# Editing a nanobody against Desulfovibrio hemerythrin

The target is hemerythrin from Desulfovibrio: MPMLEWNESLSINFTEIDDQHKELITMINVLYDMMISNNNSDQDVLNIISDLHTYILEHFGAEVRIMKKYDYPETPAHINEHKEFIAKVNEVENLCNNGAANTSMEILNYLSTWLVQHINDTDKRLGMFIHSQSAN

The starting nanobody, numbered sequentially rather than by an antibody scheme: EVQLVESGGGLVQAGGSLRLSCAASGFTLSNQISYWYRQAPGKEREWVAAILSADYTSYADSVKGRFTISRDNSKNTVYLQMNSLKPEDTAVYYCNVLRRVDGLGAERYWGQGTQVTVSS

Computed backbone of the complex, before any changes:
Amino acid sequence: MPMLEWNESLSINFTEIDDQHKELITMINVLYDMMISNNNSDQDVLNIISDLHTYILEHFGAEVRIMKKYDYPETPAHINEHKEFIAKVNEVENLCNNGAANTSMEILNYLSTWLVQHINDTDKRLGMFIHSQSAN
Amino acid sequence: EVQLVESGGGLVQAGGSLRLSCAASGFTLSNQISYWYRQAPGKEREWVAAILSADYTSYADSVKGRFTISRDNSKNTVYLQMNSLKPEDTAVYYCNVLRRVDGLGAERYWGQGTQVTVSS
């Protein structure tokens, strides 16, 4: 049973970013399944957290590229939200490297809730801005 | 120096199969995220499949159930097995690897691509 499910209400009507959001949801669901299962090593959990950290850096980079391409006025505030999330993912990775694997469920709930809220509010505003530019 | 070399593309009839290979050099694939993307004429490059650490996989909806990504760490190679091919699968297929740069950013490294053409 997945922790997060993609549905069309999460779409920002921008295929590249929607696909990346689906991948992020997949990674969070993999972490959730690993943490509720007792058959995974601590190294497997750390490896998937490292994958999530790596993908988030690239994904937020793609959003910054898009925001700059369209001269999006809310770029600084959007980047600040990215920085907060990256800091939290980095904290989670450090905890797992130090053997604190069991602290993850509250943190995973935080990360998943944050991601959905960011997509539905902050990223949706970006998607609407892009769409308003293409109506010219 | 990171290099990715794709092979295995070609012409195939609808319903057929192909296996693409992506041989990596300059780093090991076992701890990296590897992807297949494709680009059809006149369209944007789109994500097809990913293989994560510990061999977890994910797929675009359009290929789910027909394509399988896999990795052979002993050959440092990623594969894309494509079954039940359709004309809409016609594209240049690219592998890429996403690597962390200095812990603060990430970069994608791309191969040159291999053409897949599916005829009816």

All structures and binding outcomes here are computed predictions, not measurements.

## 1. Y35R

The binder's Tyr35, in CDR1, grazes target Glu23 and Tyr55. Under Y35R, interaction is predicted to be strongly disfavoured relative to the starting design, the first incumbent. No reliable pose emerges. Arginine could pair with glutamate, but the site may depend on the ring's shape.

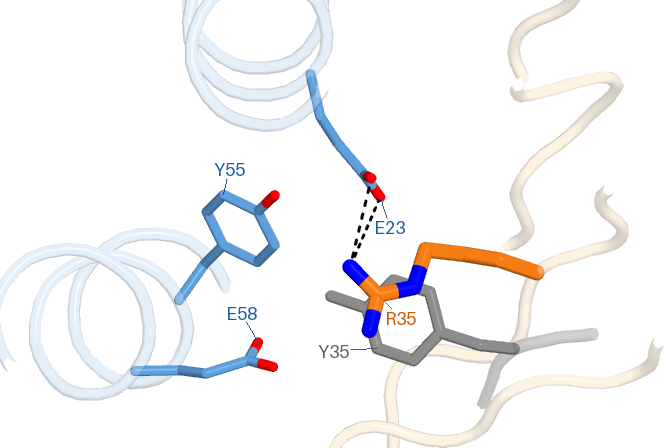
Y35R near target Glu23, Tyr55 and Glu58, with the old side chain gray, the new one orange and target residues blue. Dashes in these pictures mark polar contacts in a single prediction; the discussion ignores those that don't recur across predictions.

## 2. L98Y

Leu98, in CDR3, rests against target Thr54, Tyr55 and Glu58. The predicted consequence of L98Y for complex formation is a large loss. The binder's placement becomes uncertain, perhaps because a long, rigid ring cannot fit where leucine does.

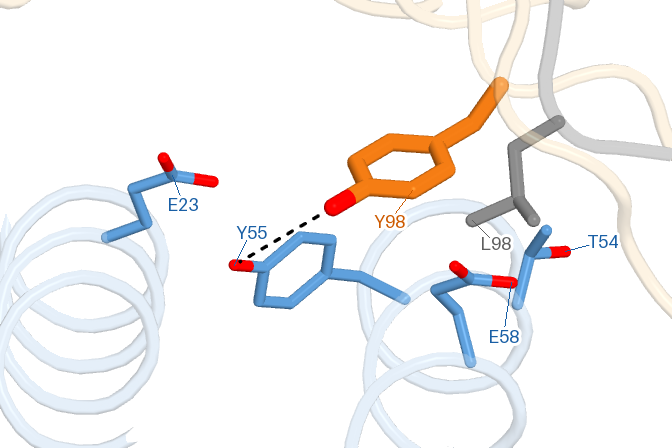
L98Y near target Glu23, Thr54, Tyr55 and Glu58.

## 3. L98R and A106D

This candidate puts charges at Leu98 and at CDR3's Ala106, which lies against target Thr54 and Glu58. The pair renders the binder much less sticky in prediction, without a dependable pose. Burying arginine or bringing aspartate near target Glu58 could each be costly.

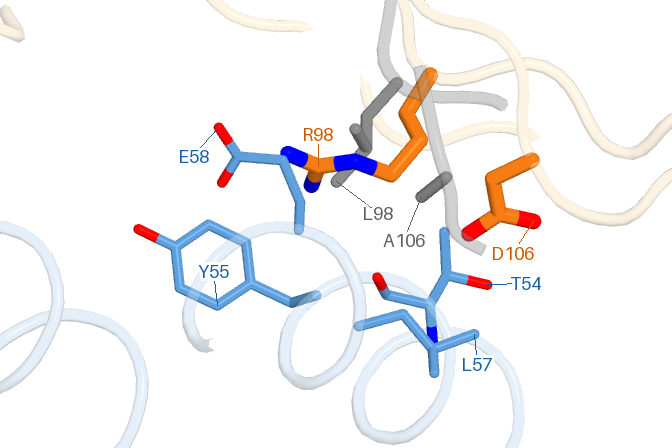
L98R and A106D, overlaid on the earlier pose, with target Thr54, Tyr55, Leu57 and Glu58.

## 4. L104V

Leu104, in CDR3, only brushes target Leu57. Under L104V, predicted interaction is essentially unaffected, and the incumbent stays. Valine makes no lasting contact, while binder Arg100 gains a hydrogen bond to target His53. The leucine probably contributes little.

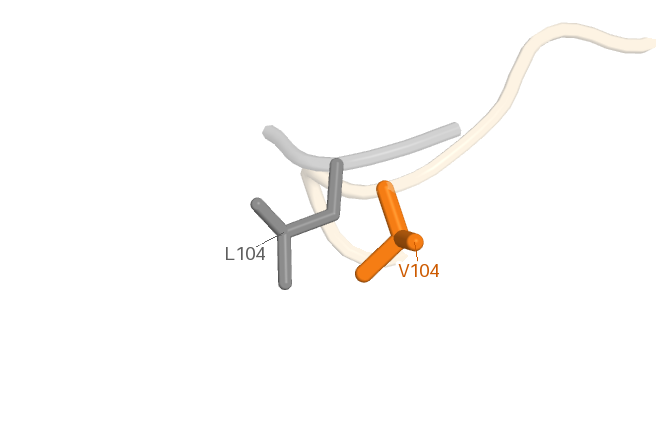
L104V, with no target residue close enough to draw.

## 5. G103I

Gly103, in CDR3, has no persistent target contact. G103I makes no appreciable difference to predicted complex formation and is not kept. Isoleucine reaches target Asn90, and binder Arg100 trades a hydrogen bond to target Ser50's backbone for one to target His53. Added contact need not bring a gain.

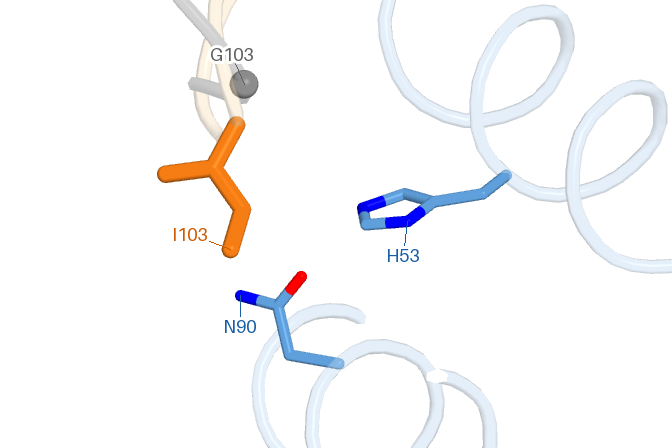
G103I near target His53 and Asn90.

## 6. L52Y

Leu52, in CDR2, lies against target Met27 and Ile48. L52Y makes the binder stickier in the model and yields a new incumbent. Tyrosine keeps the Met27 contact and hydrogen-bonds to target Glu23. A ring tipped with a hydroxyl likely suits this border between nonpolar and acidic surface.

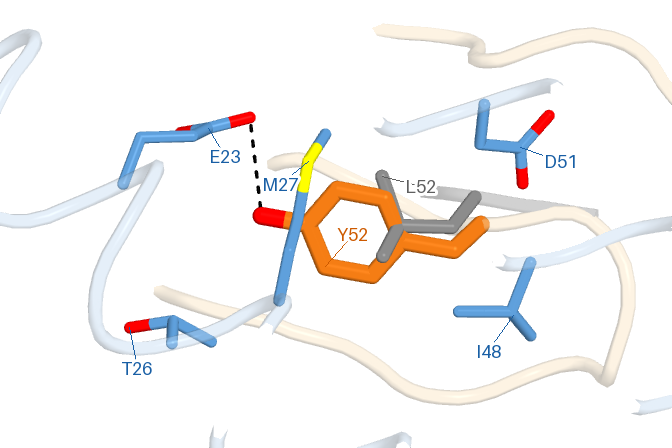
L52Y near target Glu23, Thr26, Met27, Ile48 and Asp51.

## 7. L29V

Leu29, in CDR1, makes no sustained contact with the target. Under L29V, interaction is predicted to be favoured, and the edit joins L52Y in the incumbent. Valine also stays clear, and binder Arg100 loses its salt bridge to target Glu93. The contacts do not explain the gain.

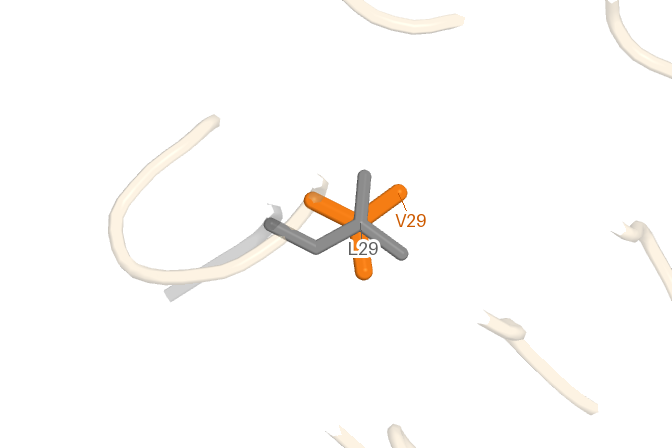
L29V, with no target residue within drawing range.

## 8. R108P

Arg108, in CDR3, forms a salt bridge with target Glu58. For complex formation, R108P means a large predicted loss. Proline touches Glu58 but cannot pair with its charge. Contacts shift elsewhere too, with binder Arg100 losing its hydrogen bond to target Thr54. Both the missing charge and proline's backbone constraint may matter.

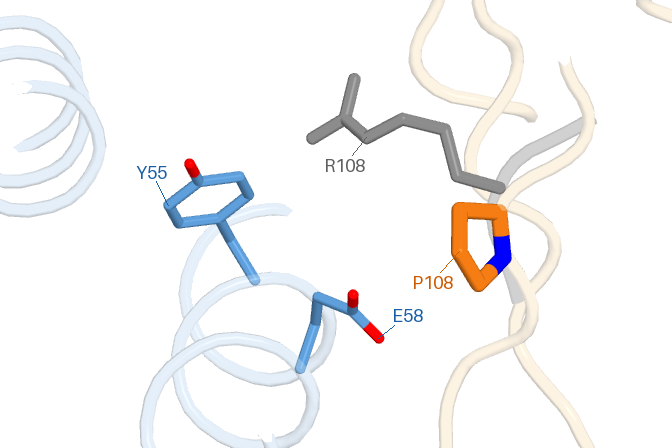
R108P near target Tyr55 and Glu58.

## 9. Y35N and A106N

In the incumbent, Tyr35 now leans on target Glu23 and hydrogen-bonds to it, while Ala106 meets target Thr54 and Glu58. Asparagine at both positions leaves the binder far less sticky by prediction, with no trustworthy pose. Asn35 may be too short to replace tyrosine, though Asn106 could also be responsible.

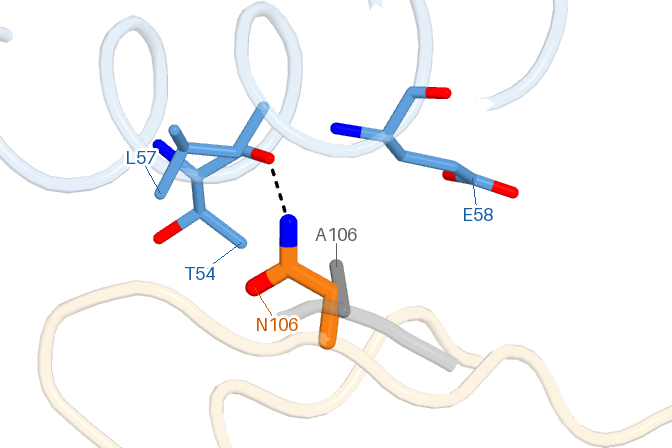
A106N near target Thr54, Leu57 and Glu58.

## 10. Y35K and Y56W

This candidate edits Tyr35, the partner of target Glu23, and CDR2's Tyr56, which covers target Val30, Met34 and Ile48. Under these edits, interaction is expected to be strongly disfavoured. Lys35 forms a salt bridge with Glu23, but binder Tyr52 loses its hydrogen bond there, and Trp56 gives up Val30. The new charge pair apparently fails to offset the disruption, whichever edit causes it.

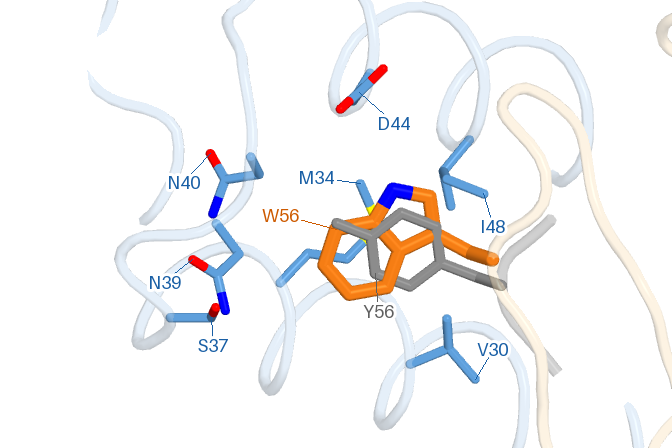
Y56W near target Val30, Met34, Ser37, Asn39, Asn40, Asp44 and Ile48.

## 11. A54Y and R100Y

Ala54, in CDR2, touches target Asp44. Arg100, in CDR3, lies along target Leu57 and hydrogen-bonds to target Thr54 and the Ser50 backbone. Tyrosine at both binder positions brings a large predicted loss in complex formation. The pose is unresolved; crowding at position 54 and the loss of arginine's flexible reach are both plausible causes.

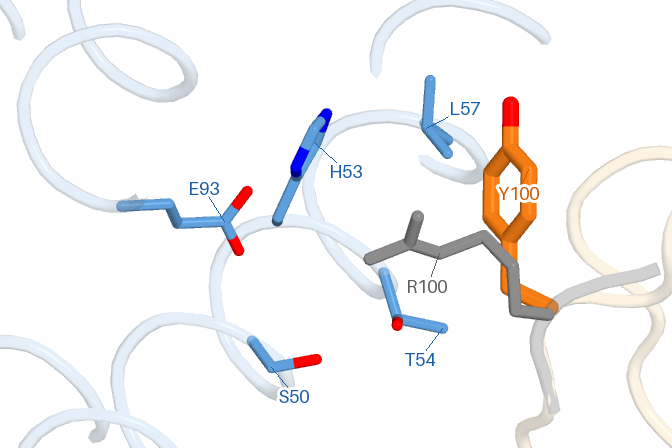
R100Y, overlaid on the earlier pose, with target Ser50, His53, Thr54, Leu57 and Glu93.

## 12. G103P and L104E

Gly103 has no stable target partner, and Leu104 skims target Leu57. Together, G103P and L104E render the binder stickier in prediction, and both enter the incumbent. Each new residue only grazes Leu57, so contacts offer little explanation. Proline may steady the loop and glutamate may suit solvent exposure, but neither edit is tested alone.

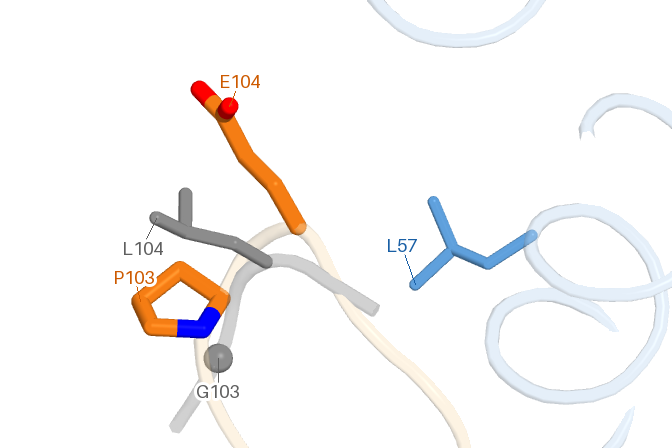
G103P and L104E near target Leu57.

## 13. D102G

Asp102, in CDR3, has no regular contact with the target. Under D102G, predicted interaction is disfavoured. Glycine finds no partner either, so any explanation is indirect, perhaps a looser loop.

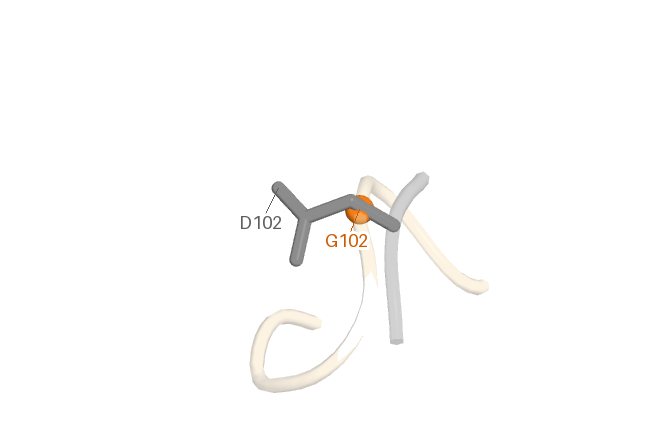
D102G, with no target residue near enough to show.

## 14. Q32H and A54G

Gln32, in CDR1, makes no lasting target contact, while Ala54 meets target Asp44. The computed consequence of Q32H with A54G is a loss for complex formation. His32 stays clear, Gly54 merely brushes target Asn47, and binder Tyr52 loses its hydrogen bond to target Glu23. Removing the methyl group may unsettle CDR2, although a histidine effect cannot be excluded.

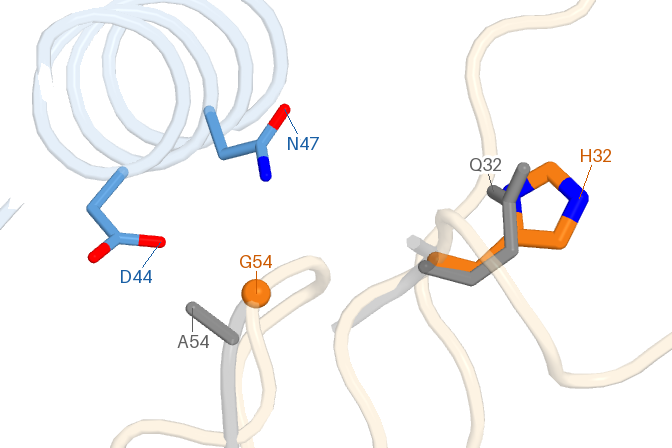
Q32H and A54G, with target Asp44 and Asn47.

## 15. Y56F and A106G

Tyr56 covers target Val30, Met34 and Ile48, and Ala106 now rests on target Thr54. Y56F with A106G makes the binder much less sticky in the model. Phe56 loses Ile48, Gly106 retains only glancing contacts, and binder Arg100 leaves target Leu57. The missing hydroxyl, the missing methyl or both may loosen the fit.

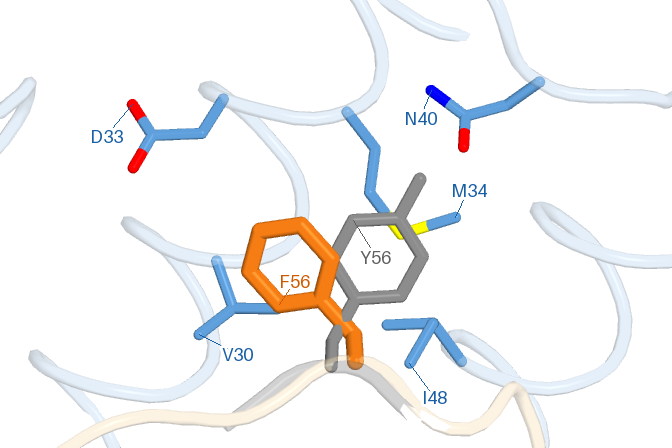
Y56F near target Val30, Asp33, Met34, Asn40 and Ile48.

## 16. A50Q

Ala50, in CDR2, lightly touches target Glu23. Under A50Q, interaction is predicted to be disfavoured. Glutamine hydrogen-bonds to Glu23, but binder Tyr35 loses both its hydrogen bond and its close fit there. The newcomer seems to displace a better partner.

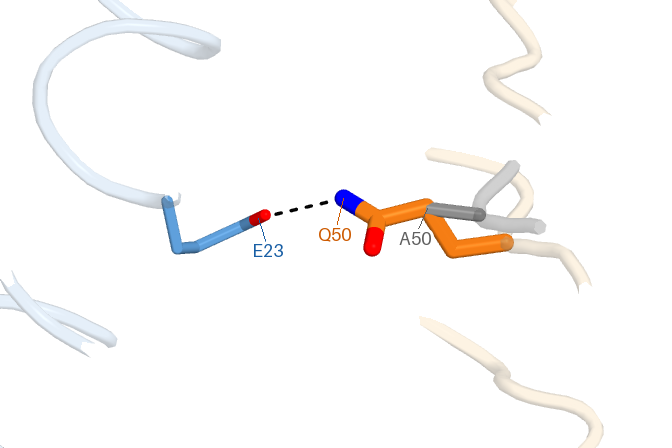
A50Q near target Glu23.

## What the predictions favour

The best design is candidate 12, carrying L29V, L52Y, G103P and L104E. It is predicted to bind far better than the start, through a confidently modelled interface.

Its sequence: EVQLVESGGGLVQAGGSLRLSCAASGFTVSNQISYWYRQAPGKEREWVAAIYSADYTSYADSVKGRFTISRDNSKNTVYLQMNSLKPEDTAVYYCNVLRRVDPEGAERYWGQGTQVTVSS

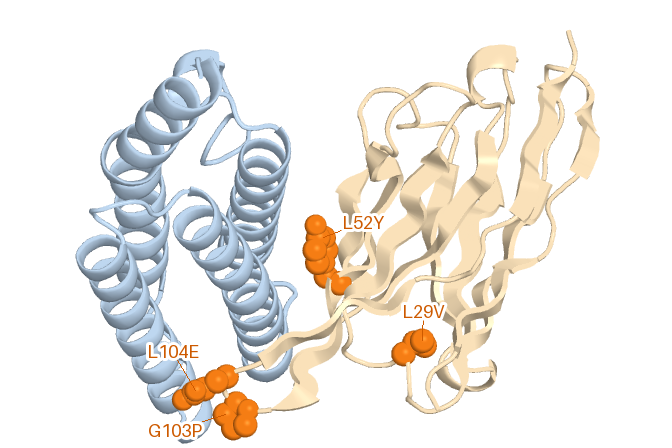
The final complex, with the target pale blue, the binder pale orange and side chains that differ from the start as orange spheres.

On this largely helical site, the predictions favour tyrosines at binder positions 35 and 52, both hydrogen-bonding to target Glu23, with a small residue at 50. Binder Tyr52 and Tyr56 cover the nonpolar patch of target Met27, Val30, Met34 and Ile48. Binder Ile33 and the hydrogen-bonding Ser53 meet target Asp51, though neither is varied.

In CDR3, the models favour a moderately sized aliphatic residue at 98, against target Thr54 and Tyr55, and arginine at 108 to pair with target Glu58. Binder Arg100 lays its long side chain across target His53, Thr54 and Leu57. Alanines at binder positions 54 and 106 and Tyr56 appear worth keeping, though these, like Arg100, change only in paired edits.

The predictions argue against replacing binder Tyr35, enlarging Leu98, putting proline at 108 or glycine at 102, and adding partners for target Glu23 that displace existing ones. Binder positions with little direct contact, such as 29 and the 103–104 pair, can still improve predicted binding.